Q: The target is nicotinamidase from Chloroflexota: MVSVVNQKETLSFLAHLDDWIQNLPTKKLKDLVVNPEKTAIISVDVIKGFCFIGPLASPRVAGIVDPIVVLMERAWDAGIRHIILSQDTHEPDAEEFGAWPPHCIRGTEESETVDEIRQLPFFNQMMILEKNSIASGLHHDLQQWVLDHTGVENYIVVGDCSDLCTYQLAMFLRLDANERQMKRNVLVPENCVQTYEMSMALAKEVGAYAHPGDLMHEFFLYHMALNGIEVIKAIE

The starting minibinder is: SRLRRMTARYAADTLGDLDWLRERSGDPRVPRFRRIAAQIAREVRDPSLTEAELLELFETVNAIHYFASREKARQ

Structure prediction before any mutation:
């Protein structure tokens, strides 16, 4: 069969993606927060239902919890106070469950913020936004918060999944700024984002879409960068 | 290890869902996946498993858990 995709060019591009990811620069937090009130952190879906329990939890995704906690601690010490948690909190009959098993239902343990973040001494000062889709930018309160905080010029986006909720949030912030002609930097530290794995073999067995996690992670980070989002290895 | 505890919990939860489905679903994957999940529940206790081996067990039981959760909701 003749392939629609140029396979040689595709393999070359995948090698380019690996090289690009391995050579991502780091940034020092102090260089990003000359004026800490101009910086916000938005963490998406770092909740028990994607890390530790339920049908959509992933050990790959759980691996971002510790780097995110370290970042939040350091950001707080540097004077950053705008910390927003955008978190799946679905209705029991959510339309999304047509595409996904029921998960992260309001009032269940799956919808809870991970304990490592809940245990932070400043947790009660974080803004929690409960969302019922992968797109945080559709949440009216997030839209309003962004409109009310035009002085915030740096958005650090962390969480999961790289190709789903994280991608949607980072793109919303980048594209909103483009549309409105606003100066904004959207920064994604690669060590604080991740996505899940579903092998082709297991996907066939269970009747699901395959999801090669490394590819989806690298490709969607690259696609964010293509759109002007600043993708880095880590904030040090 | 957390991965070991997580895998053991998933195997137990998955067995419960598959037992529930066995009474309600004719899907031939249900009895086959139950045998696999039961085997994983036994194997996960082996202290000689490497982290890579634990991850393979988790990925398998997690995919079955995804299946069982989805099919249970469809009932």
């Amino acid at each position: 069969m003749v392939s629609v995709v140029n396979q040689k060019e595709t393999l070359s591009f995948l090698a380019h993606l690996d090289d690009w990811i391995q050579n991502l620069p780091t940034k020092k937090l102090k260089d990003l927060v000359v004026n800490p009130e101009k910086t916000a952190i938005i963490s998406v879906d770092v909740i028990k239902g994607f890390c530790f329990i339920g049908p959509l939890a992933s050990p790959r995704v759980a691996g971002i919890v510790d780097p995110i906690v370290v970042l939040m601690e350091r950001a707080w010490d540097a004077g950053i106070r705008h910390i927003i948690l955008s978190q799946d909190t679905h209705e029991p009959d959510a339309e999304e469950f047509g595409a996904w098993p029921p998960h992260c239902i309001r009032g269940t343990e799956e919808s809870e913020t991970v304990d490592e973040i809940r245990q932070l001494p400043f947790f009660n000062q974080m803004m929690i936004l409960e969302k019922n889709s992968i797109a945080s930018g559709l949440h009216h309160d997030l839209q309003q918060w962004v409109l009310d905080h035009t002085g915030v010029e740096n958005y650090i986006v962390v969480g999961d999944c790289s190709d789903l909720c994280t991608y949607q949030l980072a793109m919303f912030l980048r594209l909103d700024a483009n549309e409105r002609q606003m100066k904004r930097n959207v920064l994604v530290p690669e060590n604080c984002v991740q996505t899940y794995e579903m092998s082709m073999a297991l996907a066939k067995e269970v009747g699901a879409y395959a999801h090669p996690g490394d590819l989806m992670h690298e490709f969607f980070l690259y696609h964010m960068a293509l759109n002007g989002i600043e993708v880095i290895k880590a904030i040090e | 290890s957390r991965l070991r505890r997580m895998t053991a919990r998933y195997a137990a939860d998955t067995l419960g869902d598959l037992d529930w489905l066995r009474e309600r679903s004719g899907d031939p994957r249900v009895p086959r996946f139950r045998r696999i999940a039961a085997q994983i529940a036994r194997e996960v206790r082996d202290p000689s498993l490497t982290e890579a081996e634990l991850l393979e067990l988790f990925e398998t039981v997690n995919a079955i858990h995804y299946f069982a959760s989805r099919e249970k909701a469809r009932q």

A: Nothing here has been tested at the bench; all structures and effects on binding are a model's predictions.

Q: What happens with tyrosine in place of Asn62, methionine in place of Ile64 and histidine in place of Tyr66, all in the binder's third helix?

A: This variant is predicted to destabilize the complex greatly. Tyr62 packs against the target's Leu56 and Met198 but gives up asparagine's hydrogen bond to the Ala57 backbone. His66 keeps the target's Pro101 and reaches Met198, losing Leu56 and Ala208, while position 64 stays peripheral. The lost bond and the smaller, more polar ring at 66 are both plausible causes.

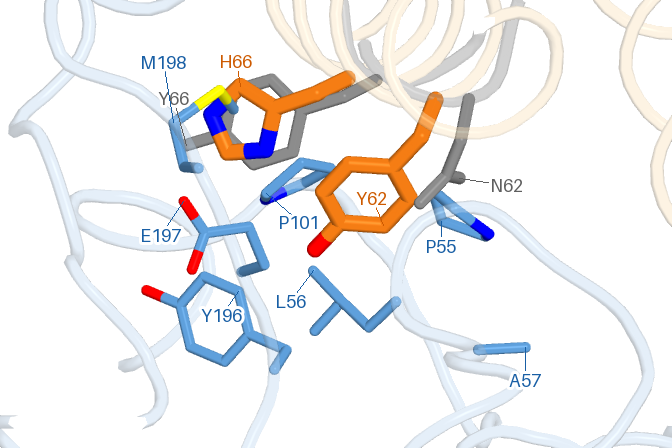
Binder Tyr62 and His66 near target Leu56, Ala57, Pro101 and Met198, with old side chains gray, new ones orange and target residues blue. Each close-up shows one of several predicted models, with close polar atoms joined by dashes; only those that persist from model to model count as bonds in the text.

Q: And arginine in place of Ala8 in the first helix, with aspartate in place of Glu59 and tyrosine in place of His65 in the third?

A: Together they are predicted to stabilize the complex, and this variant becomes the current lead. His65 rested on the target's Pro55, whereas Tyr65 covers Gly54 as well. An aromatic ring suits the flat surface that glycine and proline offer, so it may be the source of the gain, though it isn't tested alone. Arg8 has no lasting target contact, and Asp59 only grazes Leu202.

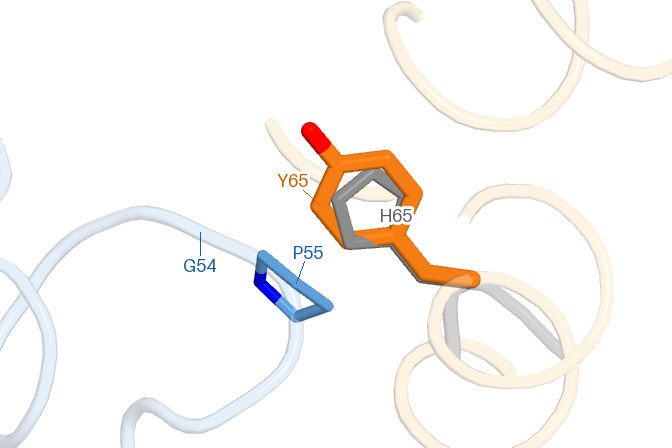
Tyrosine in place of binder His65, beside target Gly54 and Pro55.

Q: What about valine in place of Arg29 and leucine in place of Phe33 in the second helix, plus asparagine in place of Thr60 in the third?

A: Predicted stability is essentially unchanged, so the current lead stays. Val29 cannot make arginine's hydrogen bond to the target's Val206 backbone, and Leu33 keeps Val206 but leaves Glu205. Meanwhile Asn60 settles against the target's Leu202, and the binder's Asp59 gains a salt bridge to target Arg60. Gains and losses may cancel.

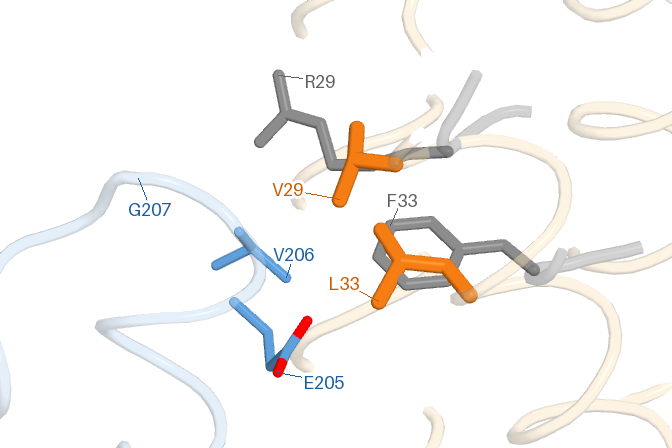
Binder Val29 and Leu33 beside target Glu205 and Val206.

Q: Suppose leucine in place of Phe33 comes with alanine in place of Arg29 and, in the third helix, glutamine in place of Phe58?

A: That is predicted to destabilize the complex. Ala29 loses the bond to the target's Val206, Leu33 only skims Glu205 and Val206, and the binder's Tyr10 slips off target Ile53 and Gly54. Gln58 still meets the target's Pro59, but an amide probably covers proline less well than an aromatic ring does.

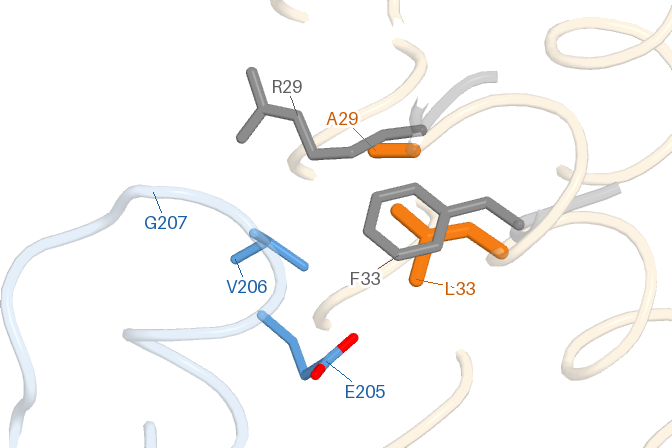
Binder Ala29 and Leu33 near target Glu205 and Val206.

Q: How about glutamine in place of Arg2 and asparagine in place of Tyr10 in the first helix, with tyrosine in place of Arg34 in the second?

A: A large destabilization is predicted, and the binder can no longer be placed reliably. In the current lead, Arg2 lies on the target's Phe52 and pairs with Glu116, while Tyr10 covers Ile53 and Gly54 and bonds to the Gly54 backbone. Arg34 has no regular target partner. Without a trustworthy pose, the contacts can't identify the cause.

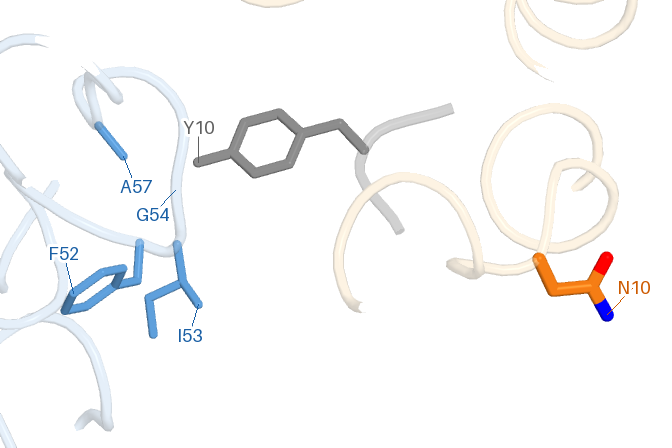
Asparagine in place of binder Tyr10, overlaid on the current lead's pose near target Ile53 and Gly54.

Q: What of asparagine in place of Phe33, glutamine in place of Tyr66 and isoleucine in place of third-helix Arg70?

A: These are predicted to destabilize the complex severely, leaving its arrangement uncertain. Phe33 lay against the target's Glu205 and Val206, Tyr66 against Leu56, Pro101 and Ala208, and Arg70 bonded to the backbone of Val206 and Gly207. Swapping aromatic rings for amides while removing that hydrogen-bond donor may strip too much from one region.

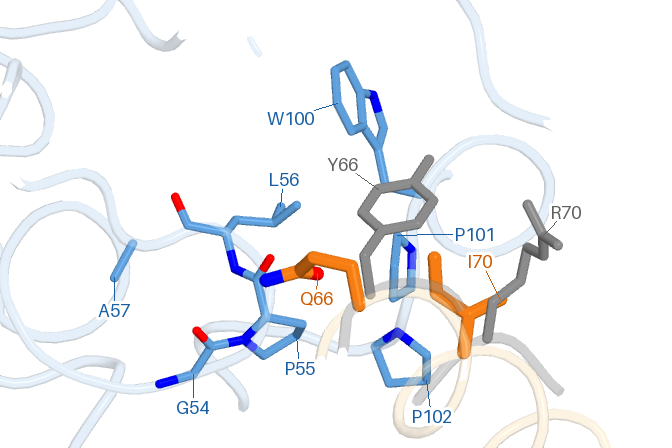
Binder Gln66 and Ile70, overlaid on the current lead's pose near target Leu56 and Pro101.

Q: And tryptophan in place of first-helix Met6, arginine in place of Phe33 and tryptophan in place of Asn62?

A: The prediction is a strongly destabilized complex. Trp6 extends from the target's Phe52 to Pro59 and Ala62, and Arg33 trades packing for a salt bridge and backbone bond with Glu205. Trp62 keeps the bond to Ala57, adds one to Pro55 and reaches Tyr196 and Met198. The binder's Arg29 loses its bond to Val206, but the contacts hardly explain so large a drop.

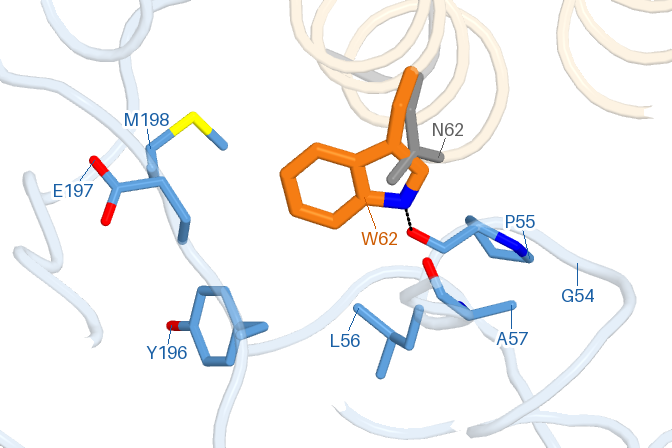
Tryptophan in place of binder Asn62, among target Pro55, Ala57, Tyr196 and Met198.

Q: What if glutamine in place of Arg2 and asparagine in place of Tyr10 come with glutamine in place of third-helix Glu53?

A: This variant is predicted to stabilize the complex and becomes the current lead. Gln2 keeps the target's Phe52 without the Glu116 salt bridge, and Asn10 keeps the Gly54 backbone bond without tyrosine's packing. The binder's Arg9, Phe58 and Asn62 gain target Ile53, Ala57 and a bond to Gly54, respectively, perhaps because a smaller residue 10 lets that loop sit closer.

Gln53 has no lasting target contact. Since Gln2 and Asn10 also appeared with Tyr34, either that tyrosine caused the earlier drop or Gln53 compensates indirectly.

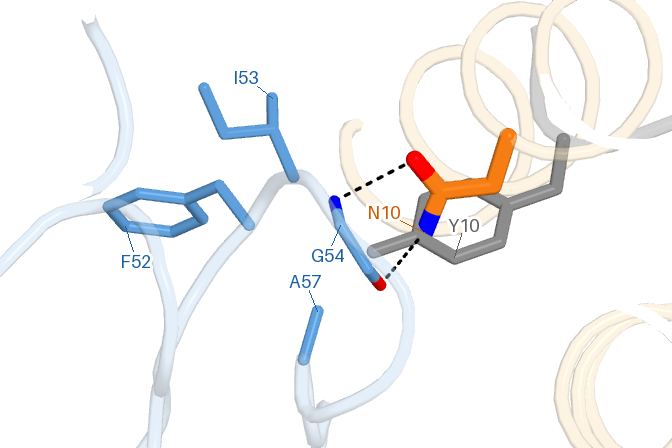
Asparagine in place of binder Tyr10, beside target Ile53 and Gly54.

Q: Along the third helix, what about histidine in place of Tyr65, alanine in place of Ser69 and methionine in place of Arg70?

A: The complex is predicted to be about as stable as before, and the current lead is kept. His65 holds the target's Gly54 and Pro55, and Ala69 stays on Pro55. Met70 forfeits the backbone bonds to Val206 and Gly207 but lies against Trp100 as well as Pro101, which may compensate. Tyrosine thus seems dispensable at 65 in this setting.

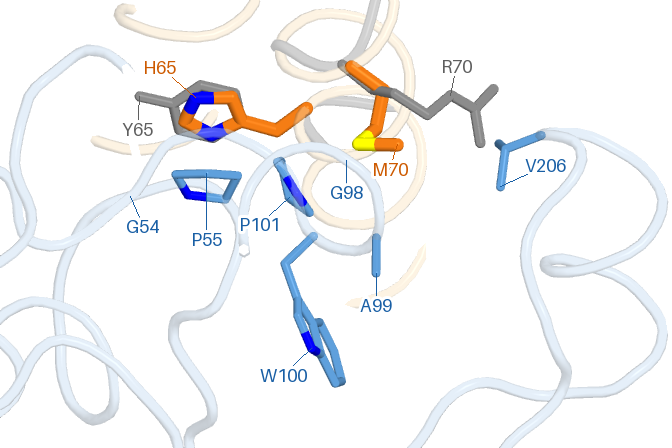
Binder His65 and Met70 with target Gly54, Pro55, Trp100 and Pro101.

Q: In that same helix, how do tyrosine in place of Phe58, glycine in place of Thr60 and serine in place of Ala63 fare?

A: They are predicted to destabilize the complex. Tyr58 stays on the target's Pro59 and bonds to the Ala57 backbone, while the binder's Asn62 loses its own bond there, suggesting competition. The more polar Ser63 keeps the target's Leu202 but drops Met198. Position 60 remains marginal to the interface, though glycine may loosen the helix.

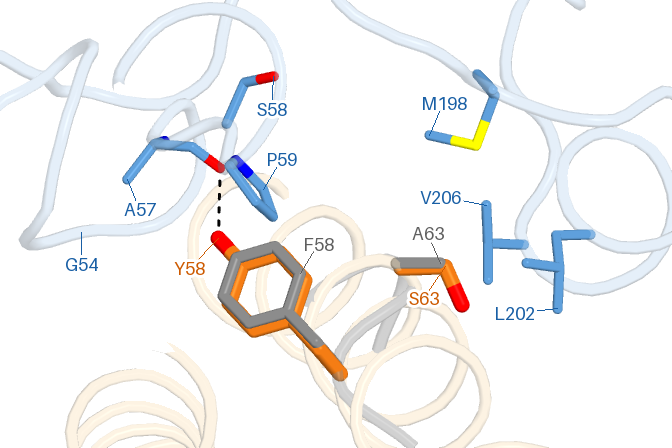
Binder Tyr58 and Ser63 near target Ala57, Pro59, Met198 and Leu202.

Q: And glutamine in place of Asn62, methionine in place of Tyr65 and phenylalanine in place of Tyr66?

A: Destabilization is predicted here too. Asn62 bonds to the target's backbone at Gly54, Pro55 and Ala57, and the longer Gln62 misses Pro55. Met65 and Phe66 keep their predecessors' partners, while the binder's Ala63 leaves target Met198. The amide's reach may matter, as may the missing ring at 65 or hydroxyl at 66.

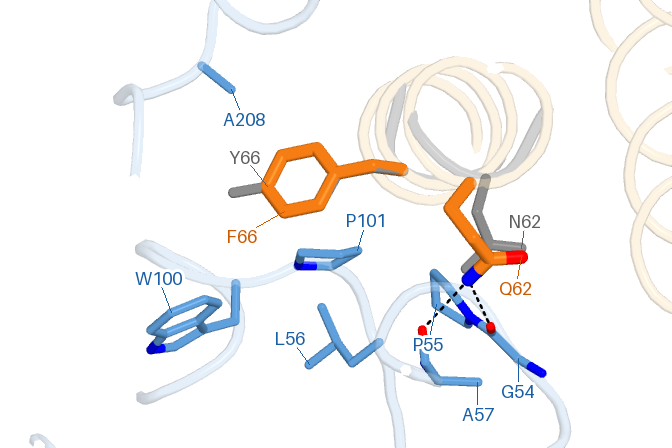
Binder Gln62 and Phe66 near target Gly54, Pro55, Ala57 and Pro101.

Q: What follows from proline in place of third-helix Leu55, glutamate in place of Asp59 and isoleucine in place of Tyr65?

A: The complex is predicted to be greatly destabilized. Leu55 only brushed the target's Pro59, a touch that proline loses, and Glu59 stays peripheral. Ile65 still covers target Gly54 and Pro55, although the binder's Asn10 and Asn62 lose their respective bonds to them. These shifts seem modest for the outcome; proline, lacking a backbone NH, may disturb the helix.

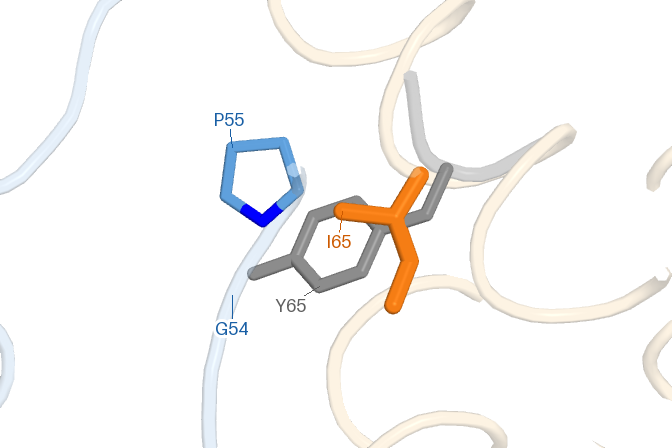
Isoleucine in place of binder Tyr65, beside target Gly54 and Pro55.

Q: Take aspartate in place of Gln2, lysine in place of second-helix Arg32 and methionine in place of Tyr65. What happens?

A: The set is predicted to destabilize the complex. The short, charged Asp2 loses the target's Phe52, and the binder's Arg70 loses its bond to Val206. Lys32 preserves the salt bridge to Glu205, and Met65 remains on Gly54 and Pro55. Uncovering Phe52 could contribute, but Met65 has now appeared twice in variants that fell behind.

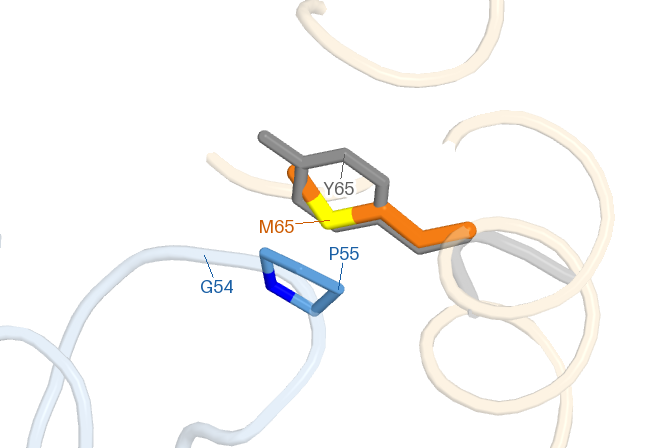
Methionine in place of binder Tyr65, beside target Gly54 and Pro55.

Q: What about leucine in place of Phe58, glycine in place of Asp59 and valine in place of Arg70?

A: A destabilized complex is predicted. Leu58 keeps the target's Pro59 but not Ala57. Val70 stays on Pro101, yet neither bonds to Val206 and Gly207 nor reaches Trp100 as methionine did. Gly59 still grazes Leu202 and may make the helix more flexible, and the binder's Asn62 loses its bonds to Gly54 and Pro55.

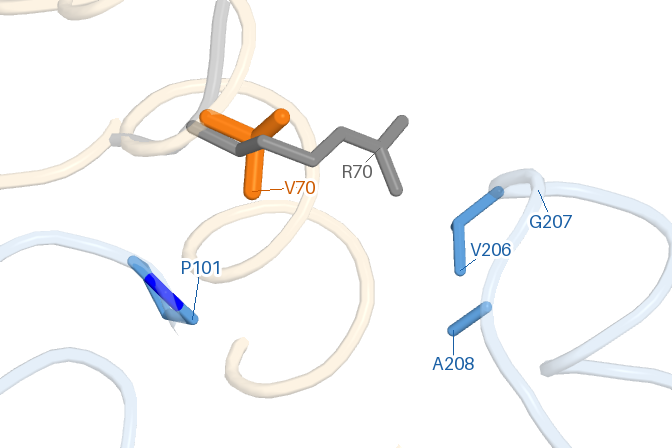
Valine in place of binder Arg70, near target Pro101, Val206 and Gly207.

Q: And phenylalanine in place of first-helix Leu3, glutamine in place of Met6 and lysine in place of Thr60?

A: This combination is predicted to destabilize the complex. Phe3 adds the target's Phe52 to its contact with Pro59, but Gln6 keeps only Phe52 where methionine spanned both. Lys60 merely skims Leu202, and the binder's Asn62 loses its Pro55 bond. A polar amide may suit this hydrophobic patch poorly.

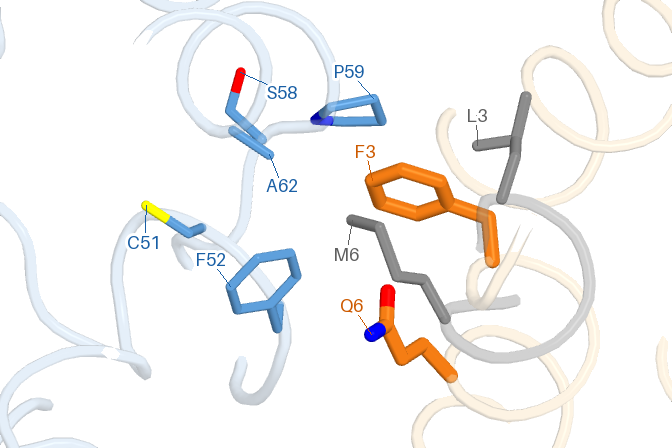
Binder Phe3 and Gln6 beside target Phe52 and Pro59.

Q: How about glutamate in place of Phe58, glutamine in place of Asn62 and glutamate in place of third-helix Phe67?

A: These are predicted to destabilize the complex. Glu58 keeps the target's Pro59 but loses Ala57, and Glu67 takes over the contact with Val206. Both put charge against nonpolar side chains, where shedding water is probably costly. Gln62 bonds to Gly54 and Pro55 but now only rests against Ala57.

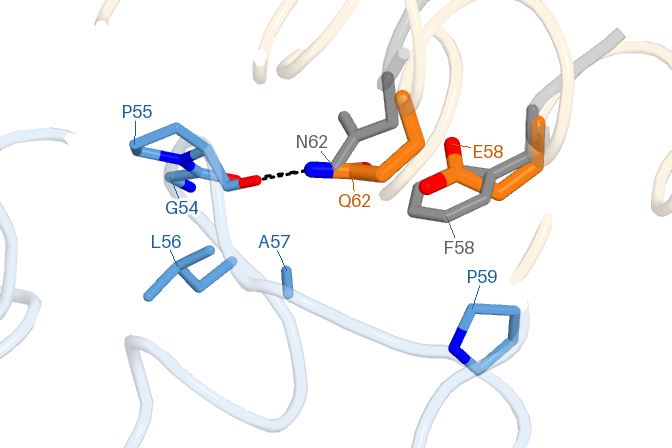
Binder Glu58 and Gln62 near target Gly54, Pro55, Ala57 and Pro59.

Q: What of valine in place of first-helix Arg9, leucine in place of Phe67 and isoleucine in place of Ser69?

A: The variant is predicted to destabilize the complex. Val9 loses arginine's packing on the target's Ile53 and its salt bridge to Glu109. Leu67 keeps Val206, and Ile69 extends from Pro55 to Pro101 and Pro102, while the binder's Tyr66 leaves Met198. The added packing apparently fails to repay these losses.

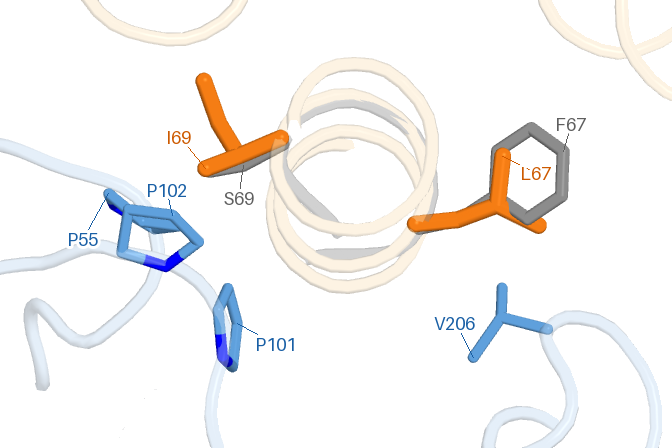
Binder Leu67 and Ile69 near target Pro55, Pro101, Pro102 and Val206.

Q: Which design comes out best overall?

A: The current lead, with Gln2, Arg8, Asn10, Gln53, Asp59 and Tyr65, is predicted to stabilize the complex greatly relative to the start, and its interface is modelled with confidence: SQLRRMTRRNAADTLGDLDWLRERSGDPRVPRFRRIAAQIAREVRDPSLTEAQLLELFDTVNAIYYFASREKARQ

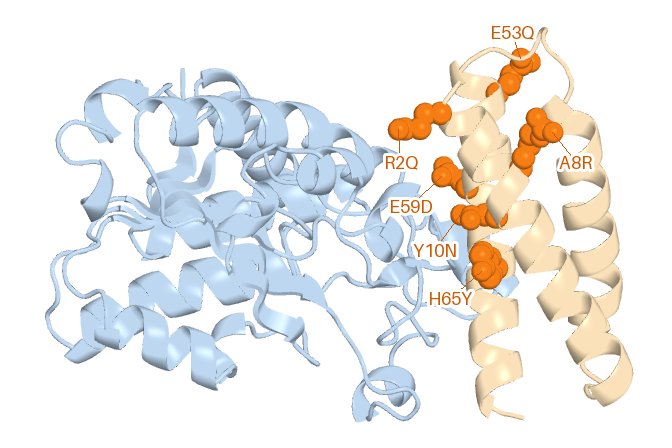
The final complex, with the target pale blue, the binder pale orange and side chains that differ from the start as orange spheres.

Q: What does this target want from a binder?

A: Because substitutions came in groups, individual preferences are inferences. The predictions favor short amides at binder positions 10 and 62, bonding to the backbone of the target's Gly54 to Ala57 loop. Around them, they favor nonpolar cover: Leu3, Met6 and Phe58 on the target's Phe52 and Pro59 patch, a ring at 65 on Gly54 and Pro55, Tyr66 between Leu56 and Pro101, a small Ala63 against Met198 and Leu202, and Phe33 and Phe67 on Val206.

They also favor positive charges at 9 and 32, facing the target's Glu109 and Glu205, and a long side chain at 70, either arginine for backbone bonds or methionine for packing. They weigh against enlarging Asn62, replacing Phe58, putting acids on nonpolar patches and introducing proline or glycine into the third helix.